Biochemist: The target is a phosphopantetheine-binding protein from Nocardia: MANETPTFHIVRQRLSEVLQIDETAIEPEAMLLALPGVDSLRLVEVVVRVENDLGVSLLNQEESLLKVRTVADLADLAELTERSR

The starting nanobody, numbered sequentially along the chain, is: QVQLQESGGGLVQAGGSLRLSCAASGGTISSYNMGWFRQAPGKEREFVAASRQRYGSAYYADSVRGRFTISRDNAKNTVYLEMNSLKPEDTAVYYCAAVRAGSFGLEYPDDYDFWGQGTQVTVSS

This is the structural model for those sequences.
Amino acid sequence: MANETPTFHIVRQRLSEVLQIDETAIEPEAMLLALPGVDSLRLVEVVVRVENDLGVSLLNQEESLLKVRTVADLADLAELTERSR
Amino acid sequence: QVQLQESGGGLVQAGGSLRLSCAASGGTISSYNMGWFRQAPGKEREFVAASRQRYGSAYYADSVRGRFTISRDNAKNTVYLEMNSLKPEDTAVYYCAAVRAGSFGLEYPDDYDFWGQGTQVTVSS
Repeated sequence: MANETPTFHIVRQRLSEVLQIDETAIEPEAMLLALPGVDSLRLVEVVVRVENDLGVSLLNQEESLLKVRTVADLADLAELTERSR
Repeated sequence: QVQLQESGGGLVQAGGSLRLSCAASGGTISSYNMGWFRQAPGKEREFVAASRQRYGSAYYADSVRGRFTISRDNAKNTVYLEMNSLKPEDTAVYYCAAVRAGSFGLEYPDDYDFWGQGTQVTVSS
């Protein structure tokens, strides 16, 4: 994936850390709920860590979060939120 | 405003293959996320595949994963849908769609701003 962003790398790193999986297993279009070791509490922890890294609020964006299915969706939401703050 | 025109549809026997093309004008596909949708008679438009510009990645509906491939040719400003192992249930009008890169929720038709007029694919049993 030649043009991955700094925000994508942050999301992947936090997923790797919280889920204890190799970053190479975290492709952009991987389904978040299908990642090894995932559950809802761990995904909330990932989002909180991403919020803290970027200085943004994501968990309060209920409508946007309903559209997030893949790793790339989460990274794009975070990127869009960071750009609009 | 980007304008989209699909081509390559037709009649094919089950198990066959087709390649659809979506030629873009009035804008460059490198500025857009691109999607393919389809609509069978009497049904709602359903997601088929999307190409996310930011990561050079593709996302597929479960019903087509492993059989269909979305791709881009930036030099021709064209998006393709290669369809293999076609089934009668793939029969539909296929639409190309675009939205500015950076958008998410690529499987939702309401999030796309620009649409082609569609091309008919008919798969006989």

Structural biologist: Every structure here, and every verdict on whether binding rises, falls or holds, comes from computation rather than measurement.

Biochemist: The first variant combines Y55R in the binder's CDR2 with G102Y in CDR3. How does it fare?

Structural biologist: It scores far below the starting design, which remains the current lead. There, Y55 rests against the target's E4, F8, P28 and A72 and hydrogen-bonds to D76, while G102 only grazes D76. The variant cannot be placed reliably on the target. Arginine may suit that partly nonpolar patch poorly, but either mutation could be responsible.

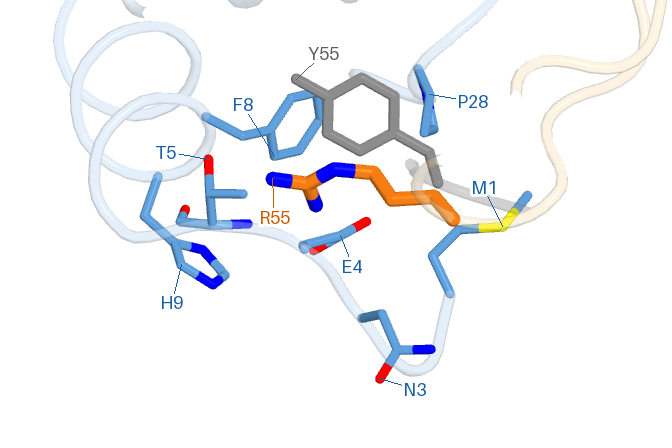
Y55R overlaid on the earlier pose near the target's E4, F8 and P28, with the old side chain gray, the new one orange and target residues blue. Dashes in these pictures mark polar contacts in a single prediction; only those that persist from model to model count as bonds in the text.

Biochemist: What about F104Y, in CDR3?

Structural biologist: That scores above the start and becomes the current lead. F104 lies against the target's S64, K67, V68, D73, D76, L77 and L80, mostly helical residues. Tyrosine keeps all of these but V68 and adds a hydrogen bond to S64. The gain probably comes from giving that serine a partner while the ring still covers the leucines.

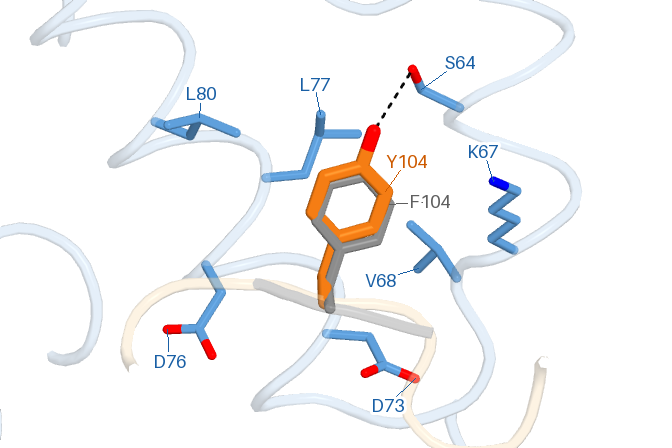
F104Y among the target's S64, K67, V68, D73, D76, L77 and L80.

Biochemist: And Y55L with Y59R, both in CDR2?

Structural biologist: The pair scores far below the current lead, and no dependable complex emerges. Leucine cannot make the hydrogen bond from Y55 to the target's D76, and arginine replaces a ring that lies across the target's loop residues E29, M31 and T70. Either loss could matter.

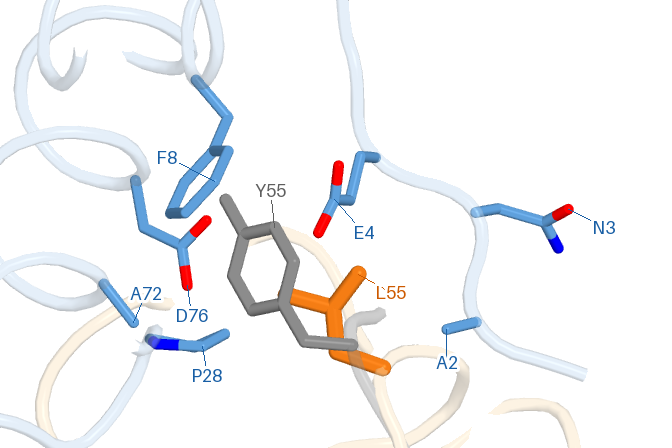
Y55L overlaid on the earlier pose, near the target's E4, F8, P28, A72 and D76.

Biochemist: What does G102I do?

Structural biologist: It scores about level with the current lead and is not kept. Where glycine hardly reaches the target, isoleucine touches the helix at D76, E79, L80 and R83, and the binder's R54 gains a salt bridge to E79. Most of those neighbors are charged, so a greasy side chain may gain little by covering them.

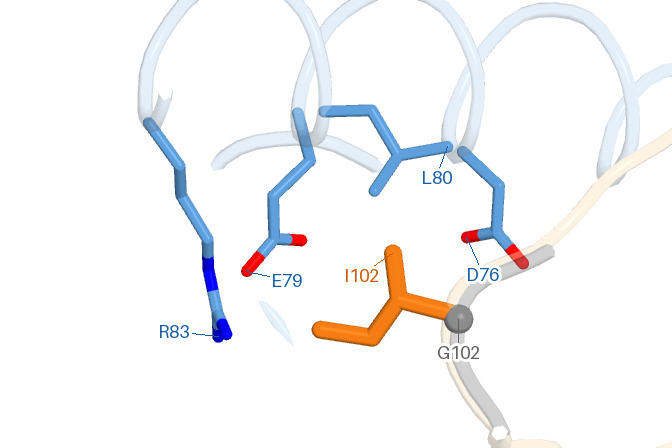
G102I beside the target's D76, E79, L80 and R83.

Biochemist: How about Y59W?

Structural biologist: This one scores far below the current lead. Tyrosine touches the target's E29, M31 and T70, whereas tryptophan keeps only E29. The larger ring apparently cannot settle into the same space, so being aromatic is not enough.

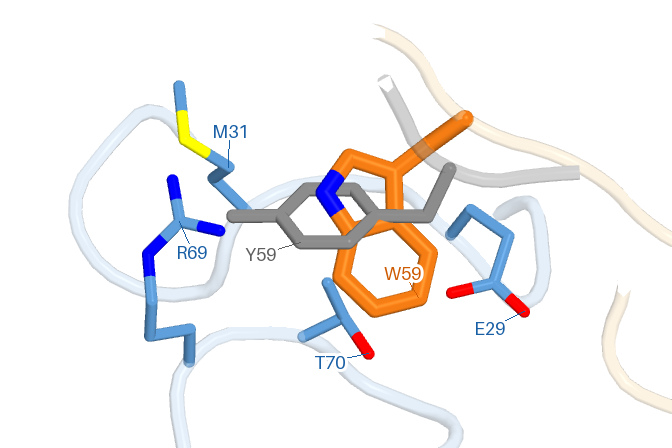
Y59W with the target's E29, M31, R69 and T70.

Biochemist: Next is G56I, in CDR2.

Structural biologist: It also scores far below the current lead. Neither residue has a lasting contact with the target, but the binder's Y55 stops packing against the target's D76, and Y104 loses L80. The effect looks indirect: glycine may allow a loop shape that branched isoleucine resists.

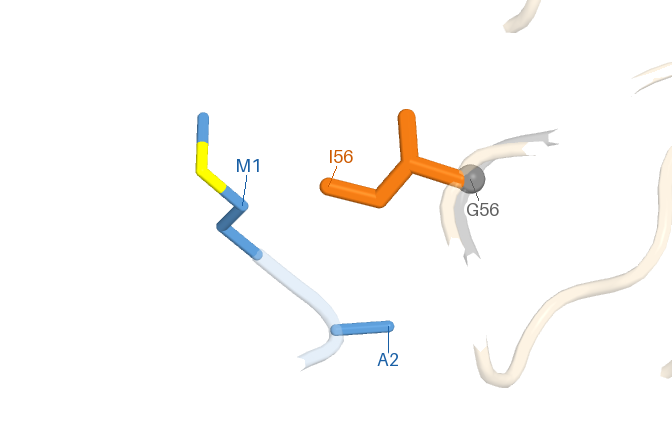
G56I near the target's M1 and A2.

Biochemist: What happens with R52L and Y59V together in CDR2?

Structural biologist: They score far below the current lead, and the binder's position becomes uncertain. R52 normally forms salt bridges with the target's E29, D73 and D76, hydrogen-bonds to T70 and touches A72. Leucine offers that acidic cluster no charge, and valine has much less reach than Y59. Both are plausible causes, and this variant cannot separate them.

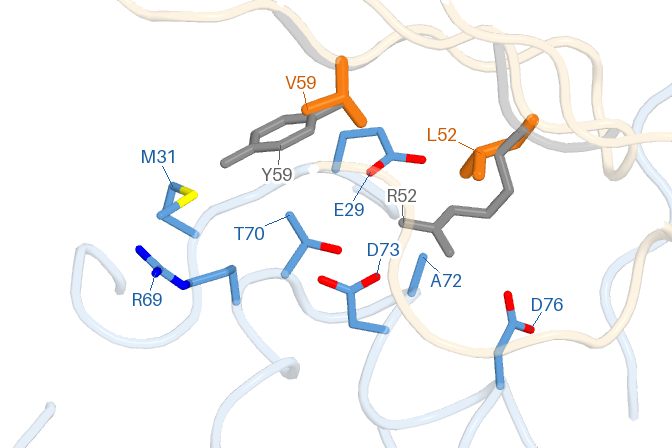
R52L and Y59V overlaid on the earlier pose, with the target's E29, M31, T70, D73 and D76.

Biochemist: And A58S, in the same loop?

Structural biologist: Its score is essentially unchanged from the current lead's, so alanine stays. Both residues only brush the target's E29, and the new hydroxyl finds no partner on the target.

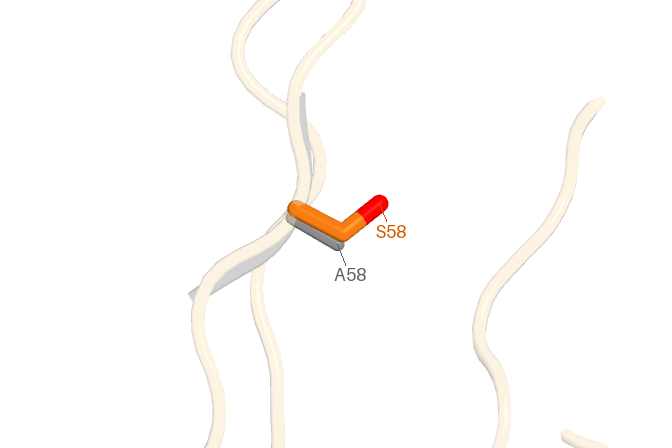
A58S, with no target residue close enough to be drawn.

Biochemist: What if R54K in CDR2 comes with Y104F in CDR3?

Structural biologist: That combination scores below the current lead. Lysine keeps the arginine's contact with the target's T5 and salt bridge to D76, and adds one to E79. Phenylalanine regains V68 but loses the S64 hydrogen bond and the contacts with D73 and D76, while the binder's Y55 no longer leans on D76. Undoing F104Y fits the decline, though the lysine's share is unknown.

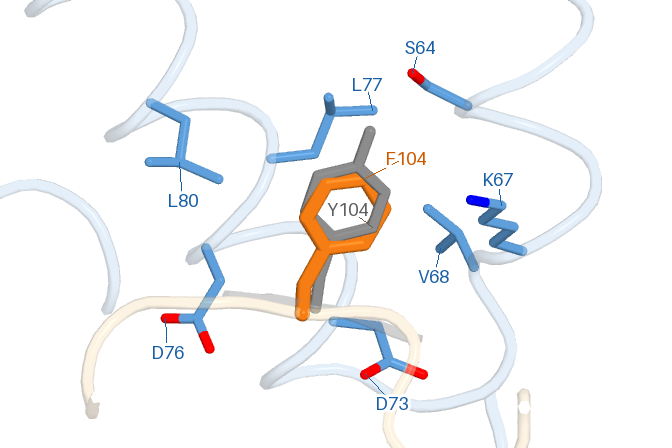
Y104F among the target's S64, K67, V68, D73, D76, L77 and L80.

Biochemist: How does S57P in CDR2 do with G102L in CDR3?

Structural biologist: The variant scores far below the current lead, without a trustworthy binding arrangement. S57 touches and hydrogen-bonds to the target's E29; proline cannot donate that bond and restricts the backbone. Since isoleucine is tolerated at 102, proline is the likelier cause, but leucine is not cleared.

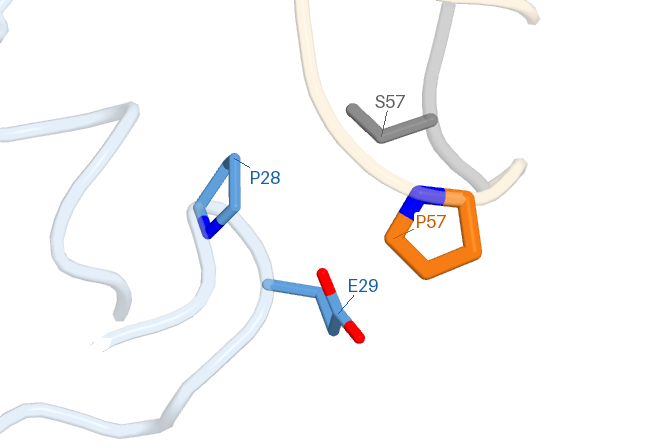
S57P beside the target's P28 and E29.

Biochemist: What about E107D with Y108F, both in CDR3?

Structural biologist: Together they score above the current lead and take its place, so later variants carry both along with Y104. The shorter aspartate preserves the salt bridge to the target's loop residue R69. Phenylalanine still lies against the target's K67, and trades tyrosine's hydrogen bond to R69 for packing against it. Lysine and arginine have long hydrocarbon stems that can suit a ring, but neither mutation can be credited alone.

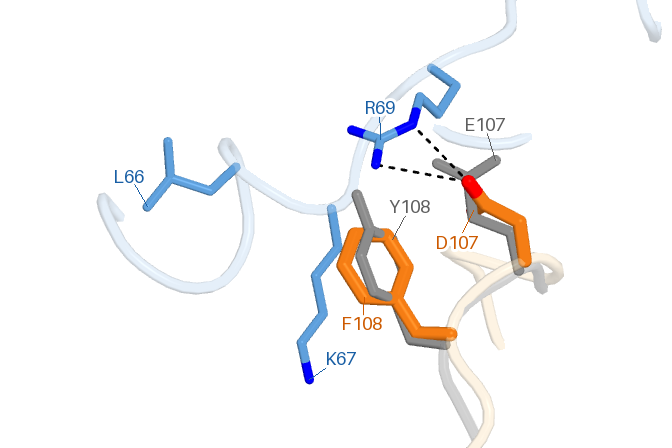
E107D and Y108F with the target's L66, K67 and R69.

Biochemist: Then G102D with G105N, also in CDR3?

Structural biologist: Those score below the current lead. Aspartate touches the target's L80. Asparagine reaches K67, but the backbone hydrogen bond from G105 to the target's D73 disappears. Elsewhere, the binder's Y104 gains V68 and a bond to the S64 backbone but loses D73, F108 lets go of R69, and D111 packs less against K67. The loop seems to shift, and an acid near the target's D76 may also be unwelcome.

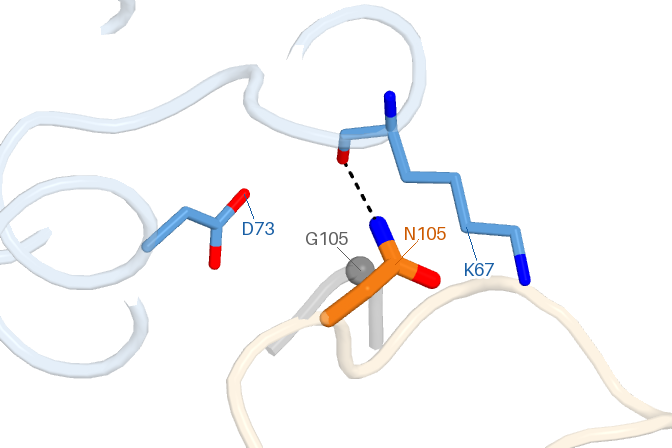
G105N near the target's K67 and D73.

Biochemist: What does S57E do?

Structural biologist: It scores far below the current lead, and the prediction finds no convincing placement. Serine's hydrogen-bond partner is the target's E29, so glutamate would replace a small donor with a longer side chain of like charge. Repulsion and the lost bond are reasonable explanations.

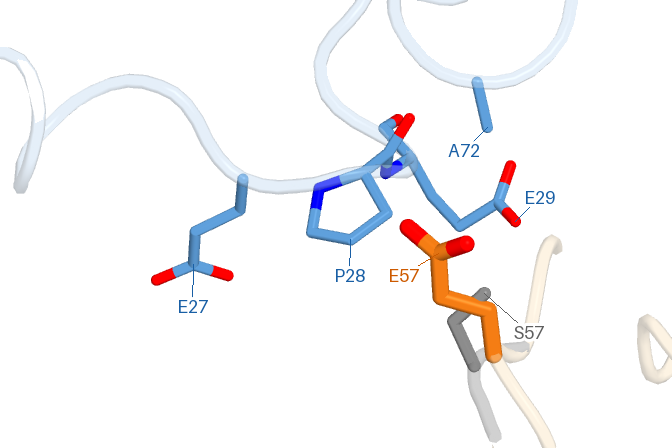
S57E overlaid on the earlier pose, near the target's E27, P28, E29 and A72.

Biochemist: How does A58S behave on this lead?

Structural biologist: Again it scores roughly even with the current lead and is left out. Alanine and serine both make only glancing contact with the target's E29, so the position seems indifferent between them.

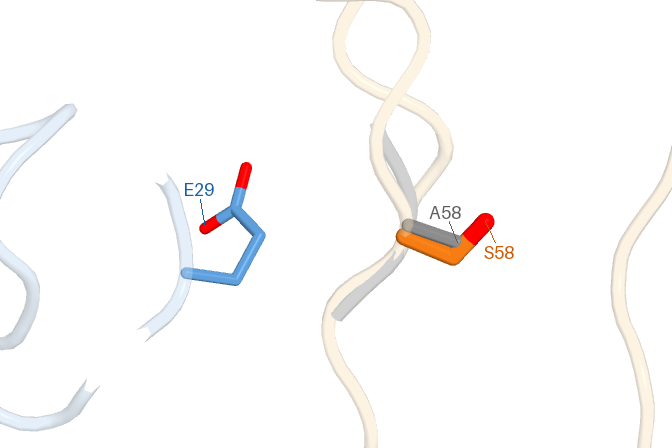
A58S near the target's E29.

Biochemist: And G56P, in CDR2?

Structural biologist: Proline scores far below the current lead, leaving the complex poorly defined. G56 has no steady contact with the target to lose. As with isoleucine, the likely explanation is that this loop relies on glycine's small size or backbone freedom.

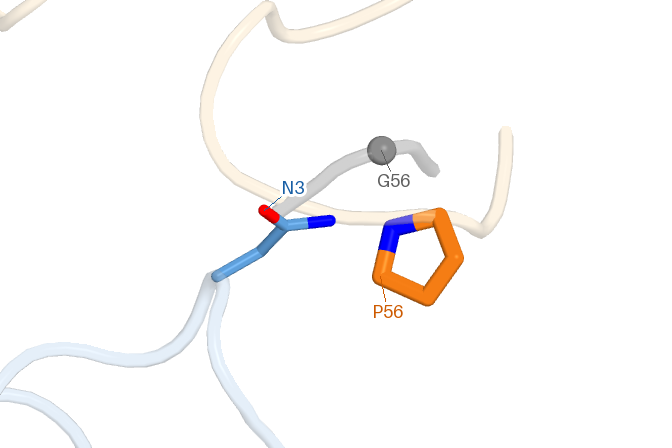
G56P near the target's N3.

Biochemist: What about D111W, in CDR3?

Structural biologist: It scores below the current lead. Aspartate both touches the target's K67 and forms a salt bridge with it; tryptophan keeps only the touch. The binder's Y104 also exchanges the target's D76 for V68. The bulky ring may leave the lysine's charged tip short of a polar partner.

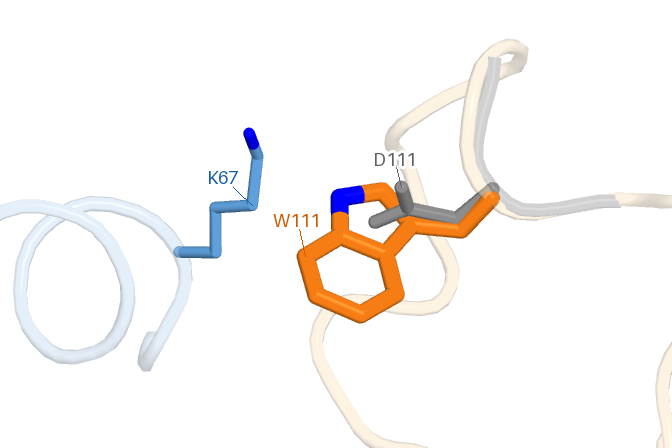
D111W beside the target's K67.

Biochemist: And D111Q?

Structural biologist: Glutamine scores above the current lead and replaces it. It gives up the salt bridge too, but hydrogen-bonds to the target's K67 while lying against it, and the binder's D110 now forms a salt bridge with that lysine. Y104 loses D76 with both glutamine and tryptophan, so that cannot explain their difference. More likely, K67 is better served by an amide and a neighboring acid together.

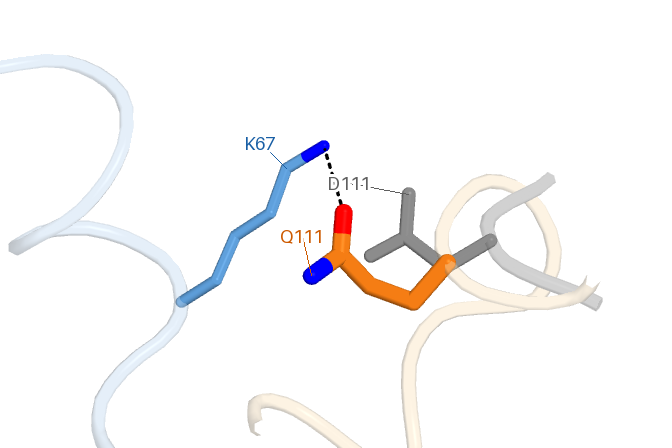
D111Q beside the target's K67.

Biochemist: Which design is best overall?

Structural biologist: The one carrying F104Y, E107D, Y108F and D111Q, all in CDR3. It scores far above the start, and its interface is predicted with confidence. Its sequence is: QVQLQESGGGLVQAGGSLRLSCAASGGTISSYNMGWFRQAPGKEREFVAASRQRYGSAYYADSVRGRFTISRDNAKNTVYLEMNSLKPEDTAVYYCAAVRAGSYGLDFPDQYDFWGQGTQVTVSS

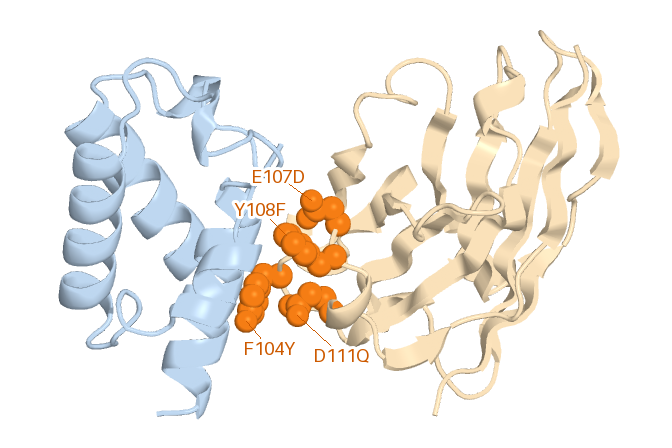
The final complex, with the target pale blue, the binder pale orange and side chains that differ from the start as orange spheres.

Biochemist: So what does this target want from a binder?

Structural biologist: The predictions favor keeping CDR2 as it starts. The binder's R52 meets the target's acidic E29, D73 and D76, with R54 adding positive charge at D76. Y55 covers the target's F8, P28 and A72, S57 offers E29 a small hydrogen-bond donor, and Y59 fits across E29, M31 and T70. The case for R52, R54 and Y55 is less direct, since they change only in paired mutations.

In CDR3, the predictions favor tyrosine at 104, with its ring against the target's L77 and L80 and a hydrogen bond to S64, beside G105, whose backbone bonds to D73. The target's basic K67 and R69 are best met by acids at binder positions 107 and 110, phenylalanine at 108 and a polar amide at 111.

They argue against replacing the binder's G56, putting an acid at 57, or using tryptophan at 59 or 111. Serine at 58 and isoleucine at 102 are tolerated, but neither improves predicted binding, even though isoleucine adds contacts.